How do you grip a surface where exposed leucines and isoleucines lie among arginines and acidic side chains? The greasy groups invite burial, while the charges are costly to take out of water unless they find a partner. That was the problem posed by a largely helical site on a STAS domain-containing protein from an unclassified Amycolatopsis.

Here is the target: MPSHENASAGSSADDSLVVARRHIDGVTVLTVTGEVDLLTVADFTAALGSVPPGPLALDLTGVTFLDSSGINAILRASGKVEAAGDRLLVIADIADETDTVGRPLRLSGADELLTFAPSVTAALARLR

And here is the antibody Fv we start from: VH: EVQLQQSGAELVKPGASVKLSCTSSGFTSDIVVYQWVKQRPEEGLEWIGRILVLVGLTKYDPKFQGKATITVDTSSNTAYLQLNSLTSEDTALYYCTRRDINGGPAYDYWGQGTLVTVSA VL: DIQMTQSPASLSASVGETVTITCRASGNIPYSVSWFQQKQGKSPQLLVYSGSFLTDGVPSRFSGSGSGTQYSLKINSLQPEDFGTYYCQHSDYDTSTFGGGTKLEIK

Computed backbone of the complex, before any changes:
Amino acid sequence: MPSHENASAGSSADDSLVVARRHIDGVTVLTVTGEVDLLTVADFTAALGSVPPGPLALDLTGVTFLDSSGINAILRASGKVEAAGDRLLVIADIADETDTVGRPLRLSGADELLTFAPSVTAALARLR
Amino acid sequence: EVQLQQSGAELVKPGASVKLSCTSSGFTSDIVVYQWVKQRPEEGLEWIGRILVLVGLTKYDPKFQGKATITVDTSSNTAYLQLNSLTSEDTALYYCTRRDINGGPAYDYWGQGTLVTVSA
Amino acid sequence: DIQMTQSPASLSASVGETVTITCRASGNIPYSVSWFQQKQGKSPQLLVYSGSFLTDGVPSRFSGSGSGTQYSLKINSLQPEDFGTYYCQHSDYDTSTFGGGTKLEIK
């Protein structure tokens, strides 16, 4: 087999996952880029846990891989936000059955426990 | 193999309360949702509510707000449905169902149903 | 609050026929529709979830489809064990609603 750009023995710490946080009109926006898996889920969970109280828009459009550990983290975060009386919206392409985020969410049935928006702009319109 | 065993039939008087149980056996899952579903004789299914076990968060159909309370005891893997202020409208078969979310294909388990009969 | 209007309420068909059952939502919903089969005297069983995903062990002659406000369950080449009552269910974070049901009877 030829060499691949994915030849590293695993993700280097932090290099395969980037989480950016912004505050817009009272809403926290987390933008997640890269892979969410057993190697990165601790960092992902920490980023979710660092969010101040209030509504949360979780932008997963830049995620290239999502496994069960990531799905668990998203559902835990959603449950915490909702238990505090706020709302979490996930930005992901739920319509495309081949999408790297939408497909695992739908296949697992986790989508039935989450609320989606098509874009950050749409999420902000609902959350403010 | 997960199985849901529901408590036995109840014959109760109007105005009373009843607490139904639903015990899971078999494998545990990372994310478990219990739901309760009502079915009156010869009628369709009505969603009562659910509990997301992970965080203990409940949601109810508005028709069952104040009527139903869903709880879970994680140490015994048992979900409960309490029904208050019973009337003849509450005479029905009550199903417990559990959905497991584990990152692969979802699994859905149903109990056998518990018949509640409310009569004077 | 999303209402689900299921049609038809009853349907007669012969073994080998193909049938389609439809649920219409009162507003747009994003693929969060499940389909259940209930045989007389038995608990419901999940066939399809999240619009189109088959539960393990469900024959491939069952398929779910739809988007927006309109969702369907198609049963190709009906078998004797397929007769019973079918329900759609919409679920989201806040609530869940069953359709009124479709009784599928042998012709």

Every structure and binding outcome here came from a computational prediction, and none was measured. Numbering runs sequentially along each chain. I'll call antibody residues heavy or light, and residues without that label belong to the target. Each round made one change to the parent, the best design up to that point.

The first round tried heavy I31V, trimming a CDR-H1 isoleucine that rested against N72 and L75. The substitution was predicted to be neutral for affinity, and the parent stayed. Valine reached the same two residues, so the extra carbon seemed dispensable.

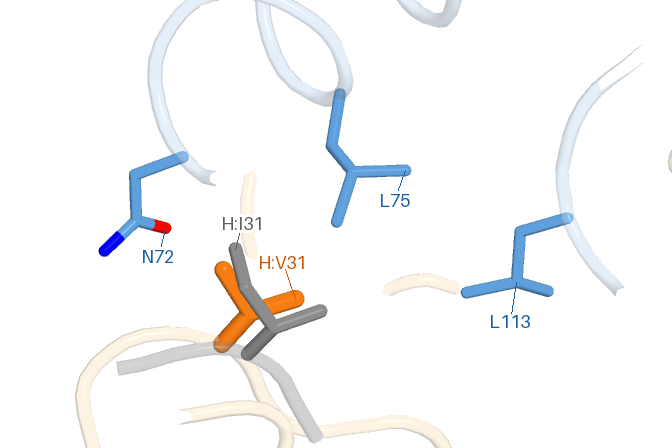
Heavy I31V beside N72, L75 and L113, with the old side chain in gray, the new one in orange and target residues in blue. Each close-up shows one of several predicted models, with close polar atoms joined by dashes; the text follows the consensus of the predictions, so the two can differ.

Light Y93W enlarged a CDR-L3 ring that lay against E82 and L113. Compared with the parent, it was predicted to preserve affinity, and it was not kept. Tryptophan held those contacts, reached G79 and L114, and hydrogen-bonded to E82, while light S32 settled against E112. Touching more of the target brought no evident benefit.

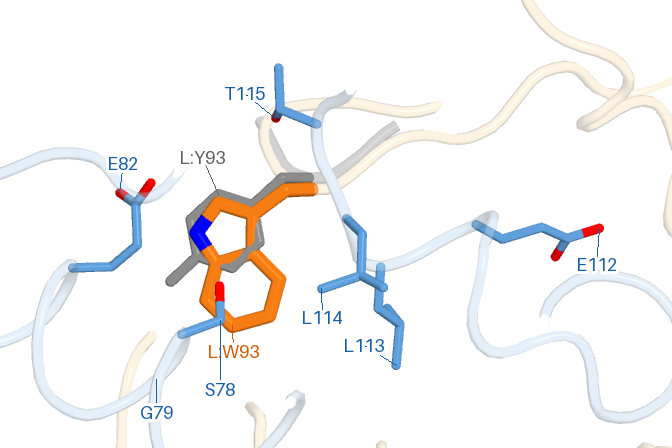
Light Y93W with G79, E82, L113 and L114.

Light S50Y replaced a CDR-L2 serine that sat against R106 and hydrogen-bonded with R106, D111 and E112, partly through its own backbone. This binder underperformed the parent in the prediction and was dropped. Tyrosine still touched R106, but those hydrogen bonds vanished, along with one from light S34 to E112. Contacts from heavy I31 to N72 and light Y31 to A95 went too. The ring was probably too bulky for this close polar network.

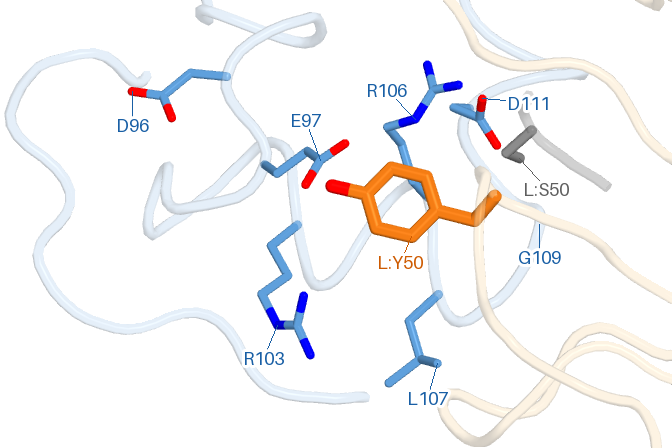
Light S50Y among R103, R106, L107 and D111.

Light S32I changed a CDR-L1 serine that only grazed E112. With this change built in, the target was expected to find the antibody a tighter partner, so it became the parent. Isoleucine lay against both D111 and E112. Elsewhere, light F53 reached R103, heavy I31 left N72, and heavy K59 came near the similarly charged R87. Why put a hydrocarbon beside two acids? Acidic residues have carbon atoms too, and isoleucine plausibly filled space against them that serine had left open.

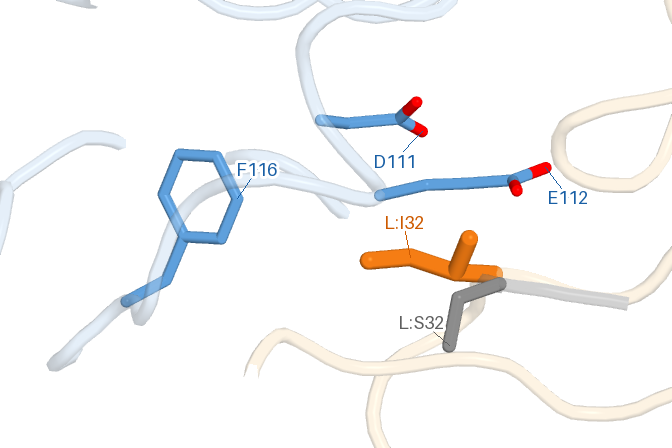
Light S32I with D111, E112 and F116.

Light D94M exchanged a CDR-L3 aspartate, salt-bridged to R87, for an uncharged side chain. The substitution left computed affinity about where it was, and the aspartate stayed. Methionine found no lasting contact, and light Y93 left L113. However, that tyrosine now hydrogen-bonded to R87, and heavy K59 traded its proximity to R87 for a salt bridge with E82. These shifts may have offset the loss.

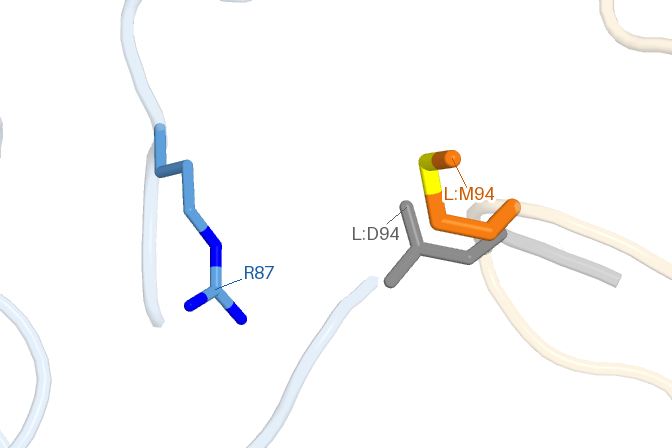
Light D94M and the target's R87.

Heavy R99N shortened and neutralized a CDR-H3 arginine that paired with E112 and hydrogen-bonded to the backbone of G109. Relative to the parent, it was predicted to reduce affinity, and it was set aside. Asparagine made no consistent contact, while heavy P105 lost L107 and light F53 lost R103. It presumably lacked the reach and charge to stand in for arginine.

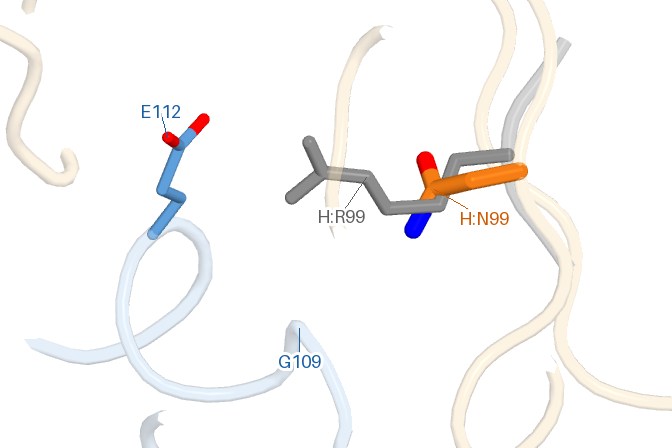
Heavy R99N with G109 and E112.

Light S52H put a ring in place of a CDR-L2 serine that hydrogen-bonded to E97. The modelled binder matched the parent, which remained in place. Histidine kept a hydrogen bond to E97 and also leaned against it, suggesting there was room for a larger donor.

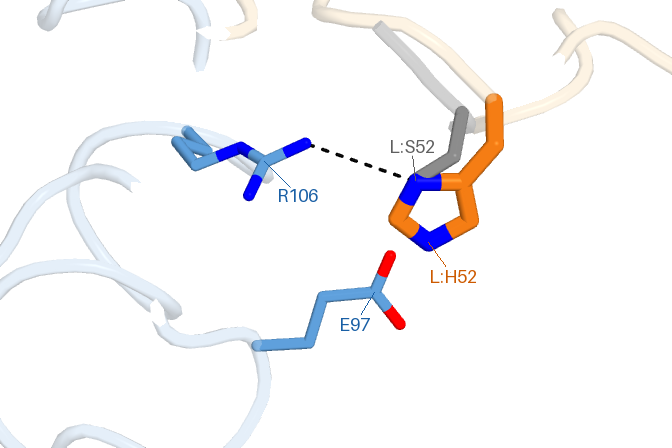
Light S52H near E97 and R106.

Next door, light F53L replaced a phenylalanine lying across R103, R106 and L107. The prediction was that the target would find this an essentially unchanged partner, and phenylalanine was retained. Leucine gave up R103 but covered the other two, while heavy I31 regained N72 and light Y31 hydrogen-bonded to D111. An aromatic ring did not appear essential.

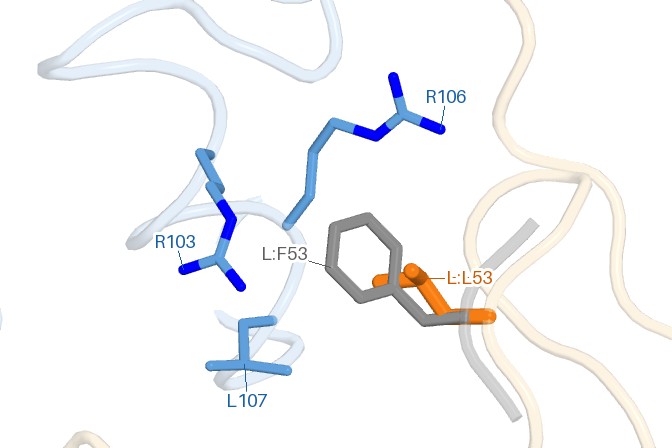
Light F53L with R103, R106 and L107.

Light Y31I swapped out a CDR-L1 tyrosine that rested on I94 and A95 in a target loop. The substitution was neutral for predicted affinity and was not carried forward. Isoleucine touched R106 instead, and light S52 gained a hydrogen bond to that arginine, perhaps making it an even trade.

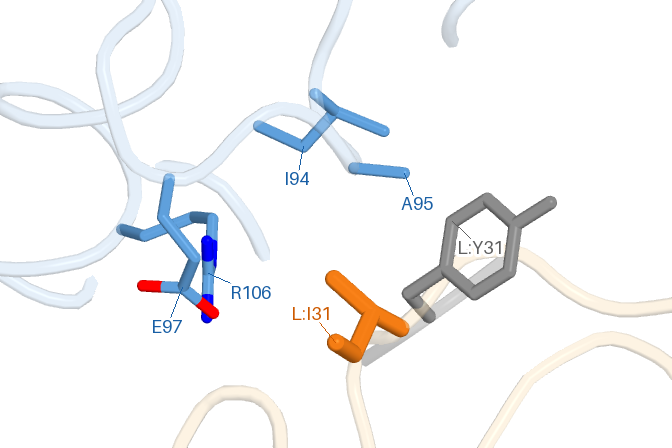
Light Y31I with I94, A95, E97 and R106.

Heavy N102P introduced proline into CDR-H3, where asparagine had just brushed S68. Against the parent, the change was expected to lower affinity, so it was discarded. Proline made firmer contact with S68, but heavy P105 came away from L107. Because proline restricts the backbone, it may have bent the loop away from a useful shape.

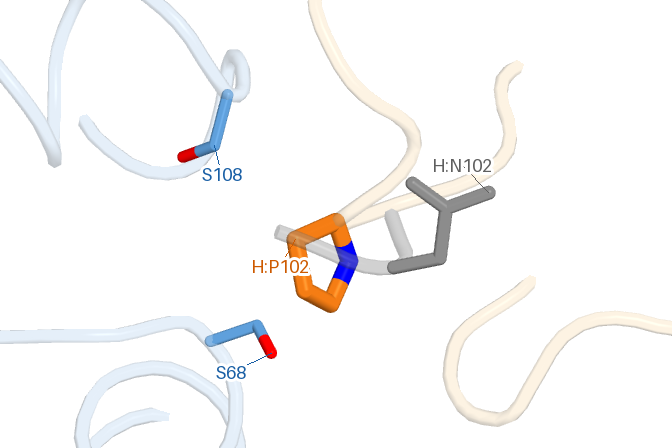
Heavy N102P near S68 and S108.

Heavy R99E reversed the charge of the arginine that engaged E112 and the G109 backbone. In the prediction, this binder fell far below the parent and was rejected. The antibody sat differently on the target, with the glutamate pairing with R103 and touching L107. Repulsion from E112 likely disfavored the original arrangement, and a new salt bridge in another orientation did not make up the difference.

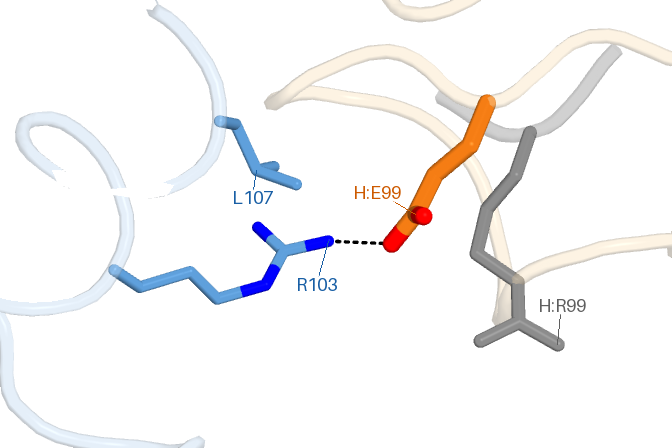
Heavy R99E with R103 and L107, the old binder superimposed on the new pose.

Light S52Y returned to the serine that hydrogen-bonded to E97. With tyrosine there, the target was predicted to hold the antibody about as tightly as before, and the parent stood. The ring lay against E97 and R106, and the hydrogen bond now went to R106. As with histidine, extra bulk seemed to be accommodated without reward.

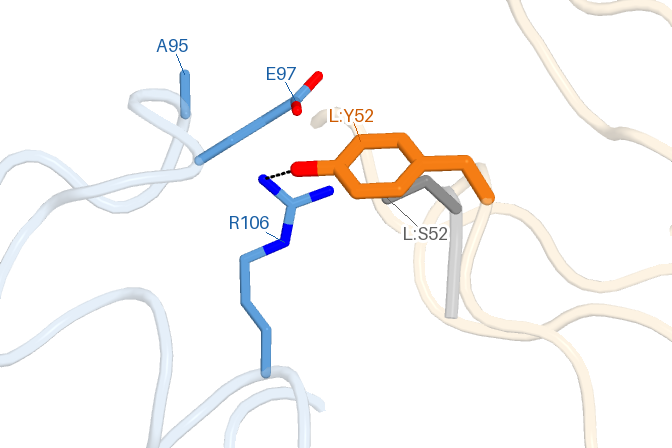
Light S52Y with A95, E97 and R106.

Heavy P105E replaced a CDR-H3 proline nestled against L107. The substitution reduced modelled affinity, so proline stayed. Glutamate still touched L107, so the contacts alone did not explain the result. Lost loop rigidity, or a charge placed beside a leucine, might have been the cost.

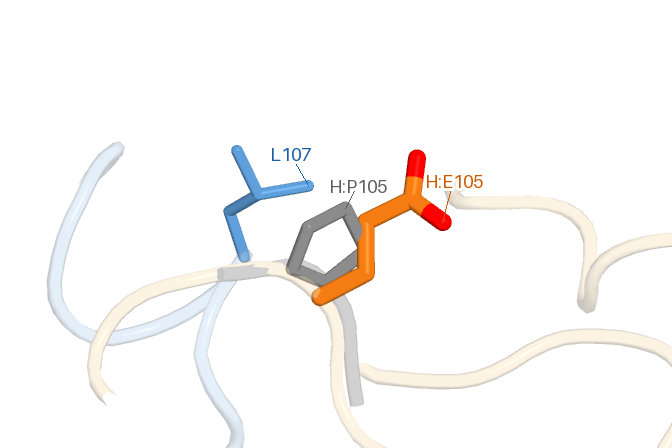
Heavy P105E beside L107.

Light Y93R brought a positive charge to the tyrosine position that, in this parent, contacted E82, L113 and L114. Compared with the parent, it was computed to maintain affinity, and it was not adopted. Arginine paired with E82, touched R87, L113 and L114, and made a backbone hydrogen bond with E112. Heavy K59 also left R87 to pair with E82. But the new arginine sat near positive R87, and light D94 near negative E82, so attraction and repulsion may have cancelled.

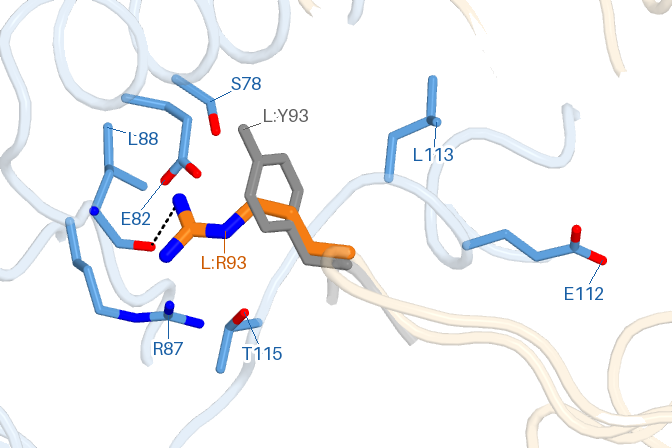
Light Y93R among E82, R87, E112 and L113.

Light P30L changed a CDR-L1 proline that had no persistent target contact in this parent. The resulting binder was predicted to outbind the parent and took its place. Leucine lay against I94 and F116, probably because its longer side chain could reach a hydrophobic patch that proline had left uncovered.

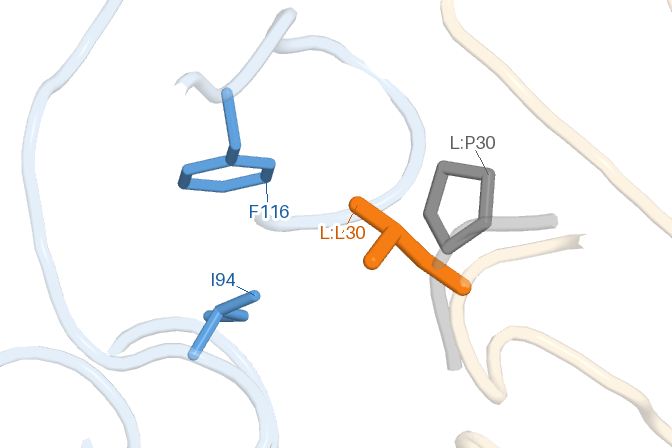
Light P30L with I94 and F116.

The best design overall therefore carried light S32I and light P30L, and its predicted binding was far better than that of the starting antibody.

Here is its sequence: VH: EVQLQQSGAELVKPGASVKLSCTSSGFTSDIVVYQWVKQRPEEGLEWIGRILVLVGLTKYDPKFQGKATITVDTSSNTAYLQLNSLTSEDTALYYCTRRDINGGPAYDYWGQGTLVTVSA VL: DIQMTQSPASLSASVGETVTITCRASGNILYIVSWFQQKQGKSPQLLVYSGSFLTDGVPSRFSGSGSGTQYSLKINSLQPEDFGTYYCQHSDYDTSTFGGGTKLEIK

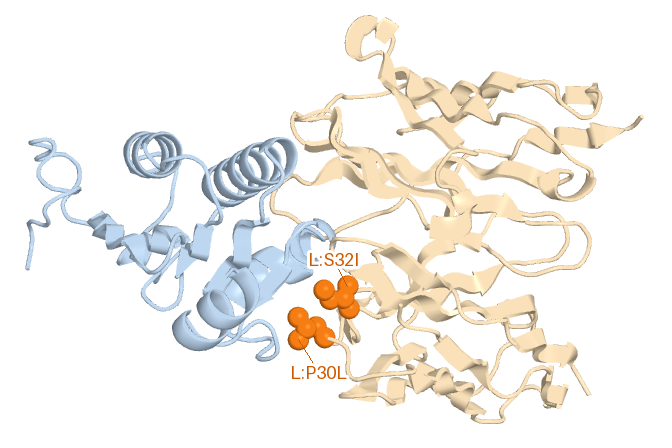
The whole final complex, with the target in pale blue, the binder in pale orange, and the side chains changed by light P30L and S32I as orange spheres.

So what did this target want? The predictions favored aliphatic side chains in CDR-L1, with light L30 on I94 and F116 and light I32 against D111 and E112. They favored keeping the long, positive heavy R99 opposite E112, the small, polar light S50 beside R106 and D111, and heavy P105 against L107. Around these, heavy I101 covered L75 and L113, and heavy A106 and light Y49 hydrogen-bonded to the backbone of L107, although no round tested those positions.

Heavy 31 and light 31, 52, 53, 93 and 94 tolerated the replacements tried, with no clear predicted gain even when contacts were added. The predictions argued against a bulky ring at light 50, proline at heavy 102, glutamate at heavy 105, and neutralizing or, above all, reversing the charge at heavy 99. They favored leaving the central polar contacts intact and adding hydrocarbon where the antibody had scarcely reached the target.